The target is a minor tail protein from an unclassified Caudoviricetes phage, possibly just one domain of it.

Target sequence: MEIKIDVQPANVTKTADRLLEGDAVIWEGNLAVLVEAGFPAFKPDHVDMTLVVYTANGSARVNPIVDRKQEFMTVRMEAR

Starting nanobody, numbered sequentially along the chain: QVQLVETGGGLVQAGGSLRLSCAASGNTFSRLNMGWYRQAPGKQRELVAAINSAGRAEYADSVQGRFTISRDNAKNAVYLQMNSLTPEDTAVYFCNARKYRLPIGEPPEEYWGQGTQVTVSS

Backbone model:
Amino acid sequence: MEIKIDVQPANVTKTADRLLEGDAVIWEGNLAVLVEAGFPAFKPDHVDMTLVVYTANGSARVNPIVDRKQEFMTVRMEAR
Amino acid sequence: QVQLVETGGGLVQAGGSLRLSCAASGNTFSRLNMGWYRQAPGKQRELVAAINSAGRAEYADSVQGRFTISRDNAKNAVYLQMNSLTPEDTAVYFCNARKYRLPIGEPPEEYWGQGTQVTVSS
């Protein structure tokens, strides 16, 4: 049996400062999952994120620094 | 619970170098954001350098290019290499660790070492 993951918009955005570990979002057109976050040392209005981004070629960790109020489209991941 | 112990402080002449070490206890070190702060007599404690769990370093303008923060997750240690020291670098240096909670607006867990004195003579 092959498991497929459906990705659908949750019709909800969250700002960066409201995301939880394990939340799934769209990052630069790809599915990404938030693994952890913190504050940059000298940019108090930003969030330092660790995302695992999934592409056709596999996955990669990225560490973007974003405004704490930057909005992310959340998605639902459903197994079939 | 994390405990932090600094070592490596001392007296050094201006222009010299010193390497501080901070040993951390506990088995969550790789998830901690680490930093070095300093406090000179009569002044507020200030952030000098920070290194996040992914290894990205940031520096105060006053030390950029002279100080290097690094971490060794296998040894549960963080280091501060201080080069080209001047008397203005004289302070007690403190190791700091933070573990952020999500959502990020929650207060982080925060831990401090006891401090180590660095004195730079002219």
């Amino acid at each position: 049996m092959e498991i497929k993951i459906d990705v659908q918009p949750a019709n909800v955005t969250k700002t960066a400062d409201r995301l939880l570990e394990g939340d799934a979002v769209i990052w630069e057109g790809n599915l990404a999952v938030l693994v952890e976050a913190g504050f940059p040392a000298f940019k108090p209005d930003h969030v330092d994120m660790t995302l695992v981004v999934y592409t056709a070629n596999g996955s990669a960790r990225v560490n973007p620094i974003v405004d704490r109020k930057q909005e992310f489209m959340t998605v639902r991941m459903e197994a079939r | 619970q994390v405990q932090l112990v600094e070592t490596g402080g001392g007296l050094v002449q201006a222009g010299g170098s010193l390497r501080l070490s901070c040993a951390a206890s506990g088995n969550t070190f790789s998830r901690l954001n680490m930093g070095w702060y300093r406090q000179a007599p009569g002044k507020q404690r200030e952030l000098v350098a920070a290194i996040n769990s992914a290894g990205r370093a940031e520096y105060a303008d006053s030390v950029q290019g002279r100080f290097t923060i690094s971490r060794d997750n296998a040894k549960n240690a963080v280091y501060l290499q201080m080069n080209s020291l001047t008397p203005e670098d004289t302070a007690v240096y403190f190791c700091n660790a933070r573990k952020y909670r999500l959502p990020i607006g929650e207060p982080p867990e925060e831990y401090w070492g006891q401090g180590t004195q660095v004195t730079v003579s002219s």

All structures and binding effects described here come from computer modelling and have not been measured.

## E106A in CDR3

What happens when the binder's E106 is trimmed to alanine? Predicted binding is unchanged. The glutamate makes no lasting contact with the target, and neither does the alanine, so removing the negative charge appears to cost nothing. The starting sequence remains the best design so far.

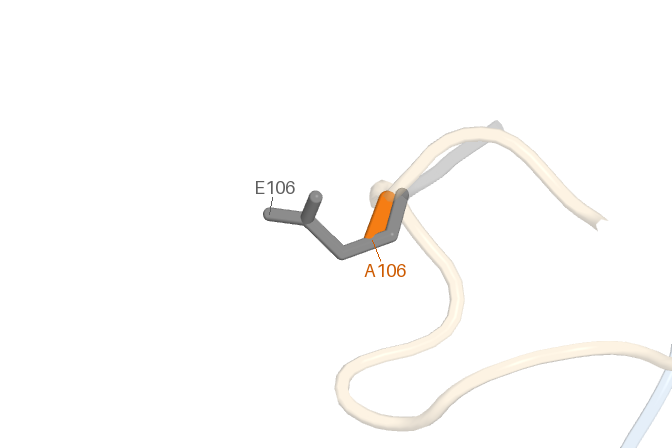
E106A, with the old side chain in gray and the new one in orange; target residues, blue in these close-ups, are too distant to appear here. The close-ups each come from a single predicted structure, whose polar contacts are dashed; the text follows the consensus of the predictions, so the two can differ.

## A54S in CDR2

Does adding a hydroxyl with A54S make a difference? The mutation is computed to be neutral. The binder's A54 only grazes N63, in a loop of the target, and serine does the same. Its hydroxyl could in principle hydrogen bond to an asparagine, but no such bond appears. A54 stays.

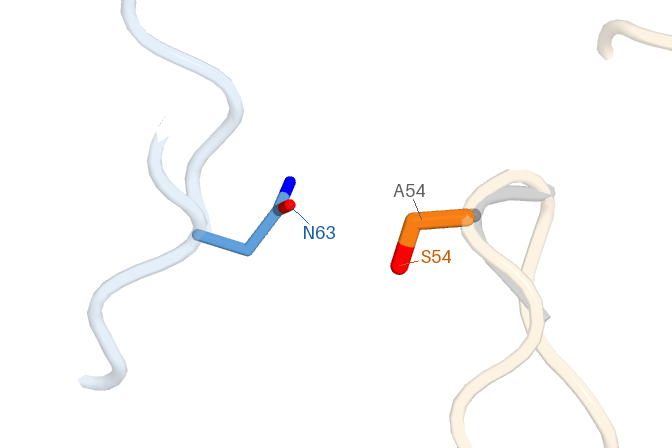
A54S beside the target's N63.

## R56K in CDR2

Can lysine stand in for the binder's R56? The R56K design is predicted to bind more weakly. Arginine forms a salt bridge with the target's D48 and lies against I65, both on strands. Lysine keeps the I65 contact but loses the salt bridge, and the binder's E58 also loses its hydrogen bond to the backbone of target F42. Positive charge alone seems insufficient: arginine's longer reach and broad guanidinium group probably suit D48 better. R56 is kept.

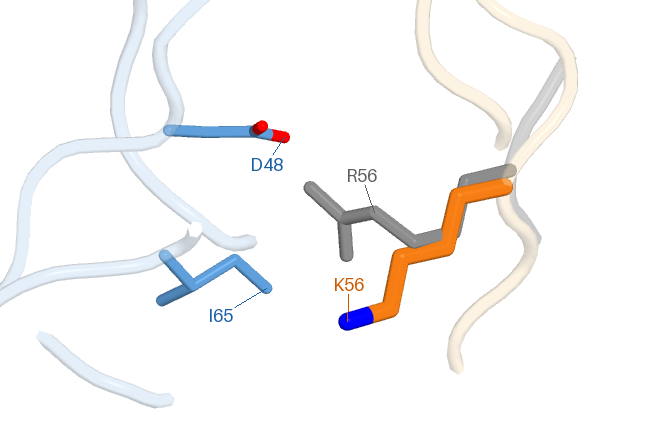
R56K with the target's D48 and I65.

## L102V in CDR3

How does the binder respond to the shorter side chain of L102V? The mutation is computed to be strongly unfavorable. Leucine nestles among the target's L20, E21, L34, E36 and A37, bridging a loop and a strand. With valine, the model finds no reliable way to dock the binder, so its contacts cannot be read. Valine is also hydrophobic, but it branches next to the backbone and probably cannot reach far enough to fill this site. L102 is retained.

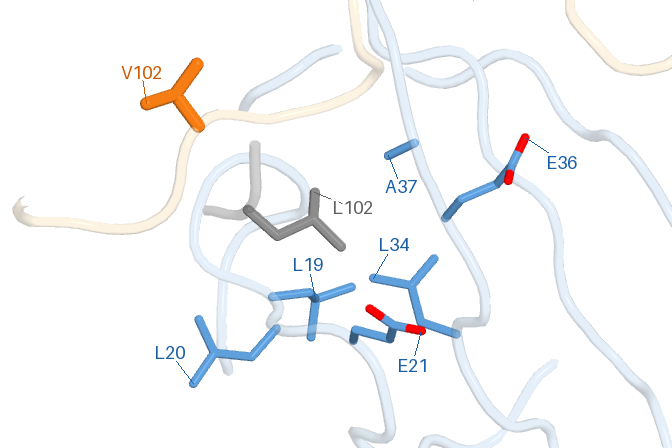
L102V overlaid on the earlier design's pose, with the target's L19, L20, E21, L34, E36 and A37.

## Y59K in CDR2

What does Y59K do, exchanging an aromatic ring for a positive charge? It leaves predicted binding about the same. Tyrosine and lysine each make only glancing contact with the target's F42. Elsewhere, the binder's R31 gains a salt bridge with target E21, but this brings no clear net benefit. The mutation is not carried forward.

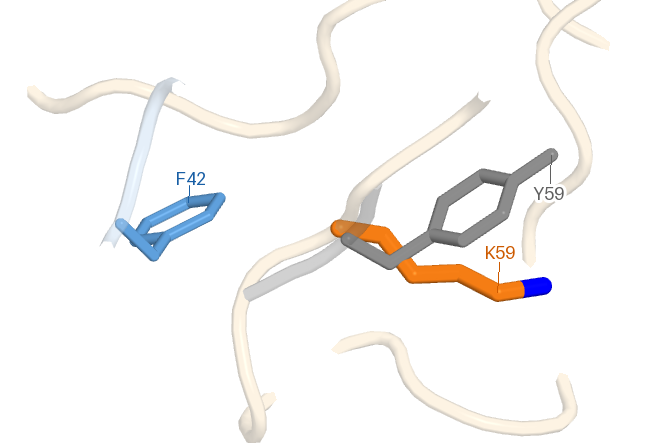
Y59K near the target's F42.

## S53T in CDR2

What comes of adding a methyl group with S53T? Predicted binding is improved. The binder's S53 hydrogen bonds to E36 on a target strand. Threonine preserves that bond and also rests against the glutamate. The likely benefit is that the methyl adds close contact while the hydroxyl goes on doing its job. This becomes the best design so far, and later designs carry T53.

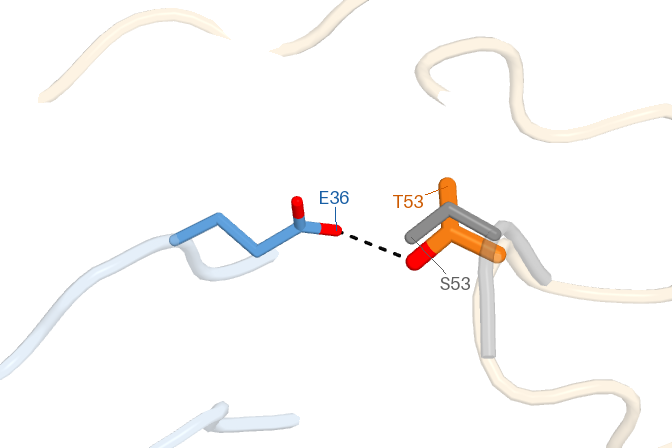
S53T with the target's E36.

## I104P in CDR3

What is the effect of proline in place of the binder's I104? The predicted effect is strongly negative. Isoleucine sits against the target's D17, in a helix, and the stretch formed by A37, G38 and F39. The proline design has no dependable modelled pose. Proline offers a shorter side chain and restricts the backbone, and either could keep CDR3 from settling into this site. The best design so far keeps I104.

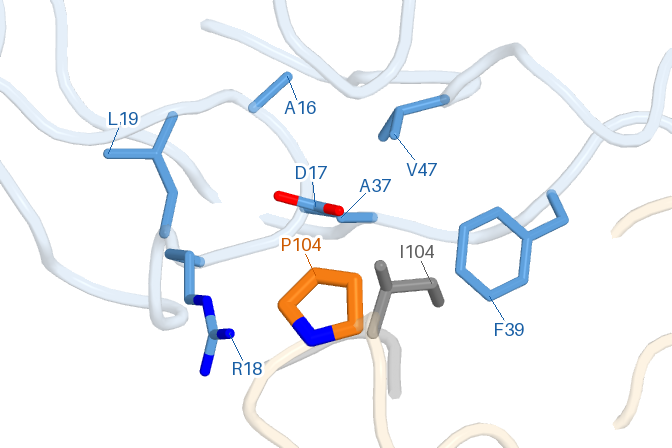
I104P with the target's A16, D17, R18, L19, A37, F39 and V47.

## E110D in CDR3

Does shortening an acidic side chain with E110D matter? The mutation is predicted to be harmless, though it offers no gain. Neither glutamate nor aspartate at this binder position holds a contact with the target, and the charge is the same. E110 is left in place.

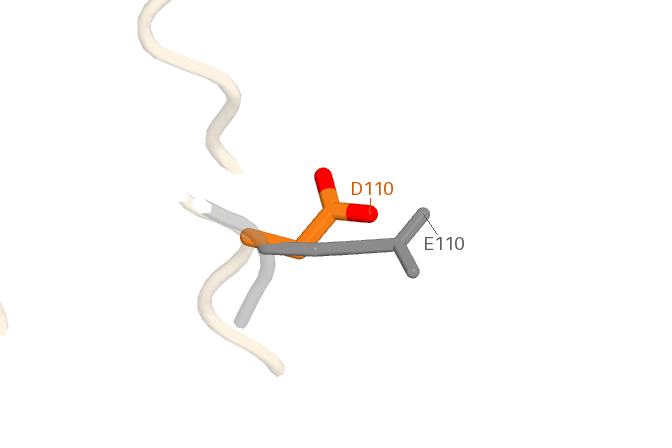
E110D, with no target residue near enough to be drawn.

## I104L in CDR3

What if the binder's I104 becomes its isomer, leucine? The I104L design is predicted to bind more tightly. Leucine keeps the contacts with the target's D17, A37, G38 and F39, reaches V47 as well, and forms a backbone-to-backbone hydrogen bond with D17. Moving the branch one carbon farther out may let the side chain sit deeper while the backbone draws closer to the target.

There are losses too: the binder's R31 gives up a salt bridge with target E36, and its L102 slips away from target L34 and E36. The gains seem to outweigh them, and the best design so far now has both T53 and L104.

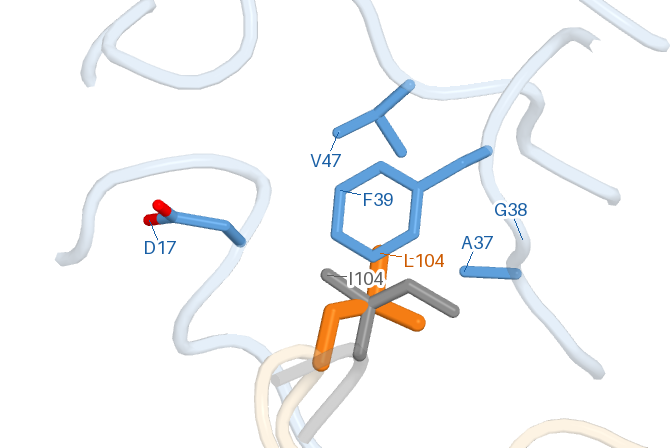
I104L with the target's D17, A37, G38, F39 and V47.

## N33Y in CDR1

How does a large aromatic side chain fare in N33Y? Predicted binding is essentially unchanged. The binder's N33 has no stable target contact, whereas tyrosine hydrogen bonds to the backbone of target G38 and leans against G38 and D48. A close approach of like charges, between binder E58 and target D48, also disappears. These changes look helpful, so the contacts do not explain the flat result. N33 stays.

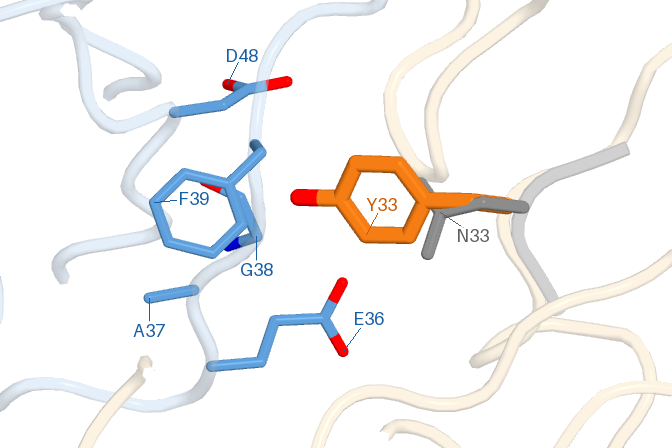
N33Y with the target's E36, A37, G38, F39 and D48.

## P103E in CDR3

What follows from replacing the binder's P103 with glutamate? The mutation is predicted to be very harmful. Proline lies against the target's R18 and L20, and with glutamate the model no longer places the binder with any certainty. An acid might seem a natural partner for R18, but it is a poor replacement for a nonpolar ring next to L20. Proline may also hold the loop in a shape that presents its neighbors L102 and L104 to the target. P103 is kept.

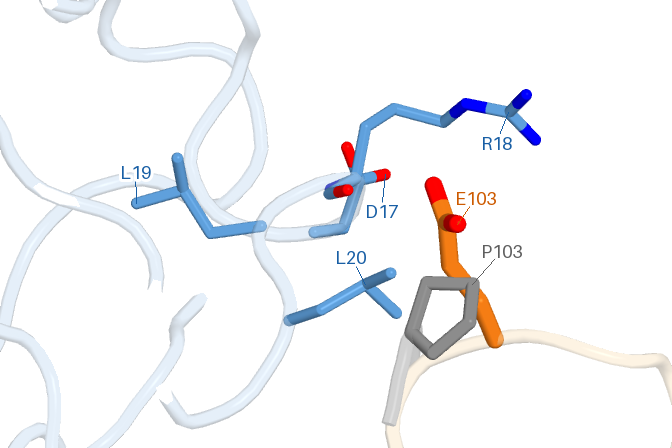
P103E with the target's D17, R18, L19 and L20.

## Y100W in CDR3

Does the larger ring of Y100W change anything? The predicted effect is neutral. In the best design so far, the binder's Y100 rests on the target's G38 and F39 and hydrogen bonds to the F39 backbone. Tryptophan loses that bond, keeps the ring contacts and extends to A37. There seems to be room for the extra bulk but no net reward, and Y100 remains.

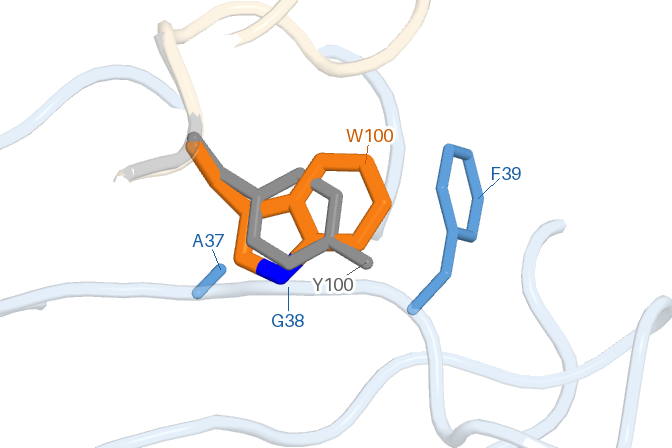
Y100W with the target's A37, G38 and F39.

## Y100F in CDR3

And if Y100F simply removes the hydroxyl? Predicted binding is again about the same. Phenylalanine still covers the target's G38 and F39, without the hydrogen bond to the F39 backbone. Together with the tryptophan result, this suggests that the bond contributes little and that any of these aromatic rings can serve. The binder keeps its tyrosine.

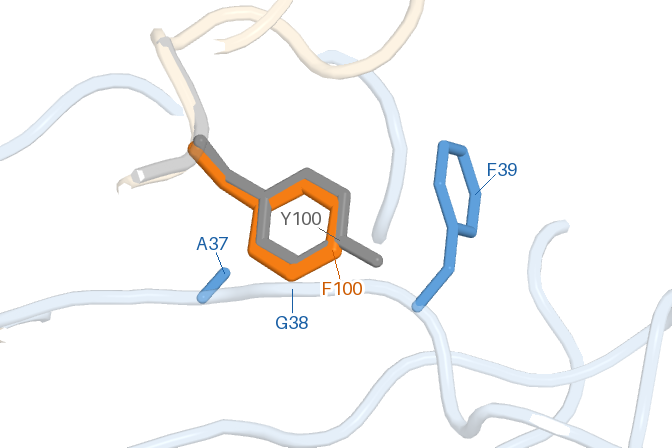
Y100F with the target's A37, G38 and F39.

## G105T in CDR3

What happens when G105T gives this binder position a side chain? The mutation is computed to be favorable. Glycine only brushes the target's F39, while threonine settles against R18 in the target's helix. This extends the contact made by binder residues 102 to 104, and replacing a flexible glycine may also steady the loop. T105 joins T53 and L104 in the best design so far.

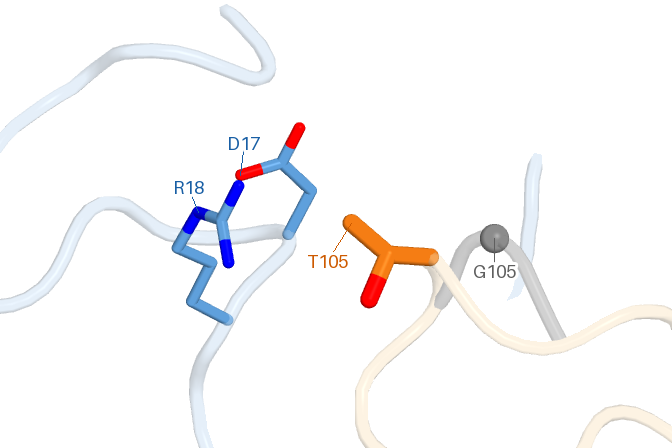
G105T with the target's D17 and R18.

## L104Y in CDR3

How does tyrosine compare with leucine at the binder's position 104? With L104Y, predicted binding is greatly reduced. Tyrosine retains the backbone hydrogen bond with target D17 and the contacts with D17, A37 and F39, but loses G38 and V47. It adds a hydrogen bond from its backbone to target R68, and the binder's T105 now meets D17.

The losses extend to CDR2, where the binder's N52 no longer hydrogen bonds to target D48, and T53 loses both its bond and its packing with target E36. The ring is probably too large for the space leucine fills, shifting the binder enough to break distant contacts. L104 is retained.

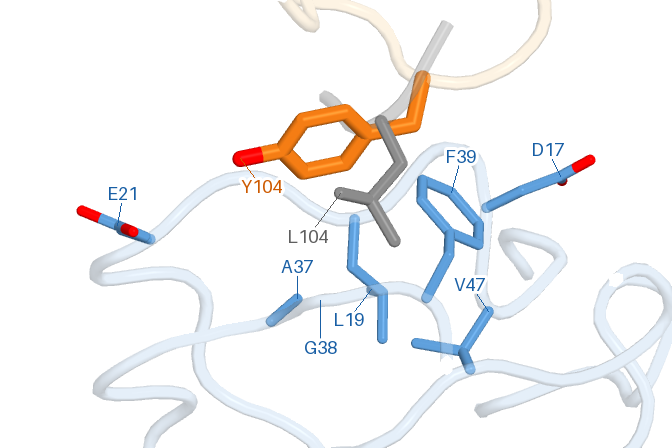
L104Y with the target's D17, L19, E21, A37, G38, F39 and V47.

## Y59H in CDR2

What about a smaller, more polar ring, as in Y59H? The design is predicted to bind about as tightly as the best design so far. Histidine, like tyrosine, just skims the target's F42, so there is little interaction to gain or lose. The mutation is not adopted.

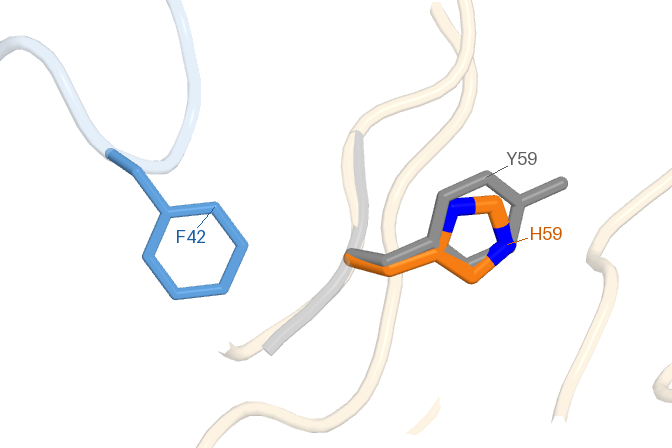
Y59H near the target's F42.

## S30R in CDR1

Does the long, positive side chain of S30R have an effect? It is computed to be neutral. The target has several acidic residues at the interface, but arginine at this binder position forms no persistent contact with the target, just as serine forms none. Added charge apparently does little without a partner in reach. S30 stays.

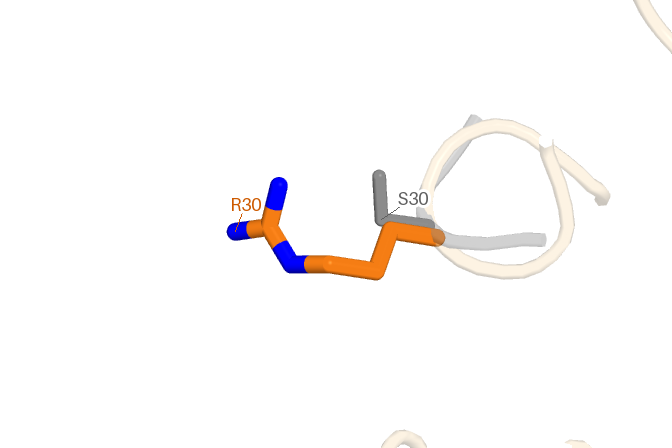
S30R, with no target residue close enough to show.

## L104P in CDR3

How does proline do at position 104 in a binder that now carries T105? L104P is computed to be highly unfavorable. Leucine fills the site lined by the target's D17, A37, G38, F39 and V47 and bonds to the D17 backbone, while the proline design yields no trustworthy pose. The result echoes I104P, suggesting that proline's short, constrained ring suits this site poorly with either neighbor. L104 is kept.

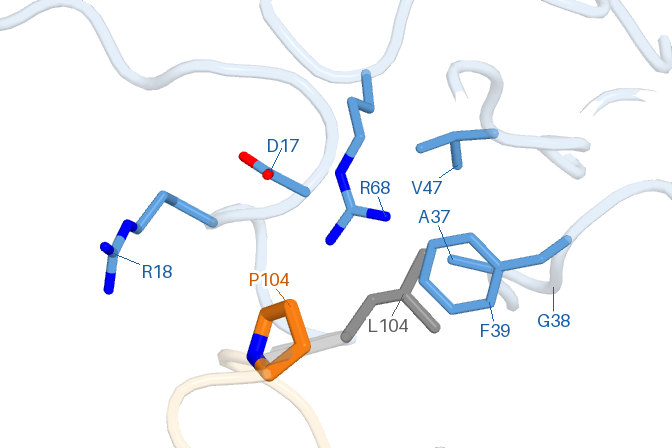
L104P with the target's D17, R18, A37, G38, F39, V47 and R68.

## Y59D in CDR2

What does a negative charge do in Y59D? Predicted binding is unchanged. Aspartate has the same marginal contact with the target's F42 as tyrosine. With lysine and histidine also tolerated, this side chain seems to have little role at the interface. The binder keeps Y59.

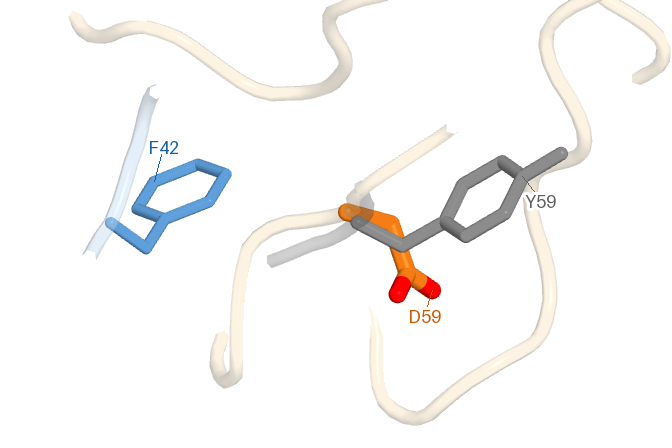
Y59D near the target's F42.

## What this target wants from a binder

Which design is best overall, and what does it teach? It is the one carrying S53T, I104L and G105T, and it is predicted to bind far more tightly than the starting nanobody, with a confidently modelled interface.

Final sequence: QVQLVETGGGLVQAGGSLRLSCAASGNTFSRLNMGWYRQAPGKQRELVAAINTAGRAEYADSVQGRFTISRDNAKNAVYLQMNSLTPEDTAVYFCNARKYRLPLTEPPEEYWGQGTQVTVSS

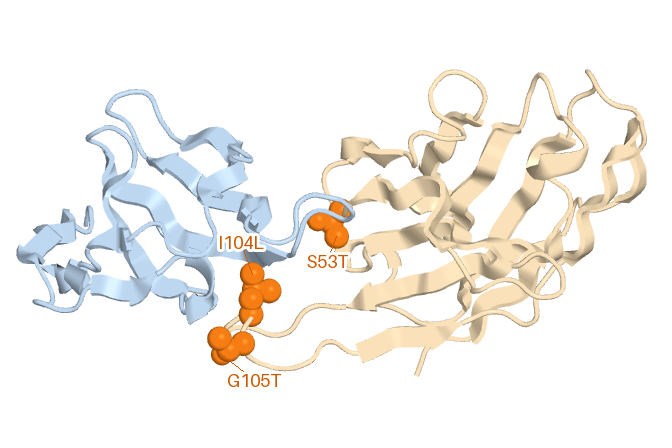
The whole final complex, with the target in pale blue, the binder in pale orange and the side chains that differ from the start as orange spheres.

The predictions favor a closely fitted, largely nonpolar stretch of CDR3. The binder's L102 lies against target L20, E21, E36 and A37, and P103 against R18 and L20. Leucine is the best residue tried at 104, where it reaches target V47 and bonds to the D17 backbone, and threonine at 105 adds contact with R18. At binder position 100, tyrosine, phenylalanine and tryptophan do about equally well over target G38 and F39.

In CDR2, the predictions favor polar side chains matched to the target's acids: threonine at 53 for its hydrogen bond and packing with E36, and arginine at 56 for its salt bridge with D48. Other binder residues contribute modelled contacts but were never varied. N52 hydrogen bonds to target D48, R31 pairs with E21, and L47, E58 and A60 meet the target's loop around F42.

Mutations at binder positions 30, 33, 54, 59, 106 and 110 make little predicted difference, even when they add contacts. What the predictions disfavor is lysine at 56 and, far more strongly, changes that appear to spoil the fit of CDR3: shortening L102 to valine, trading P103 for glutamate, or placing proline or a bulky tyrosine at 104.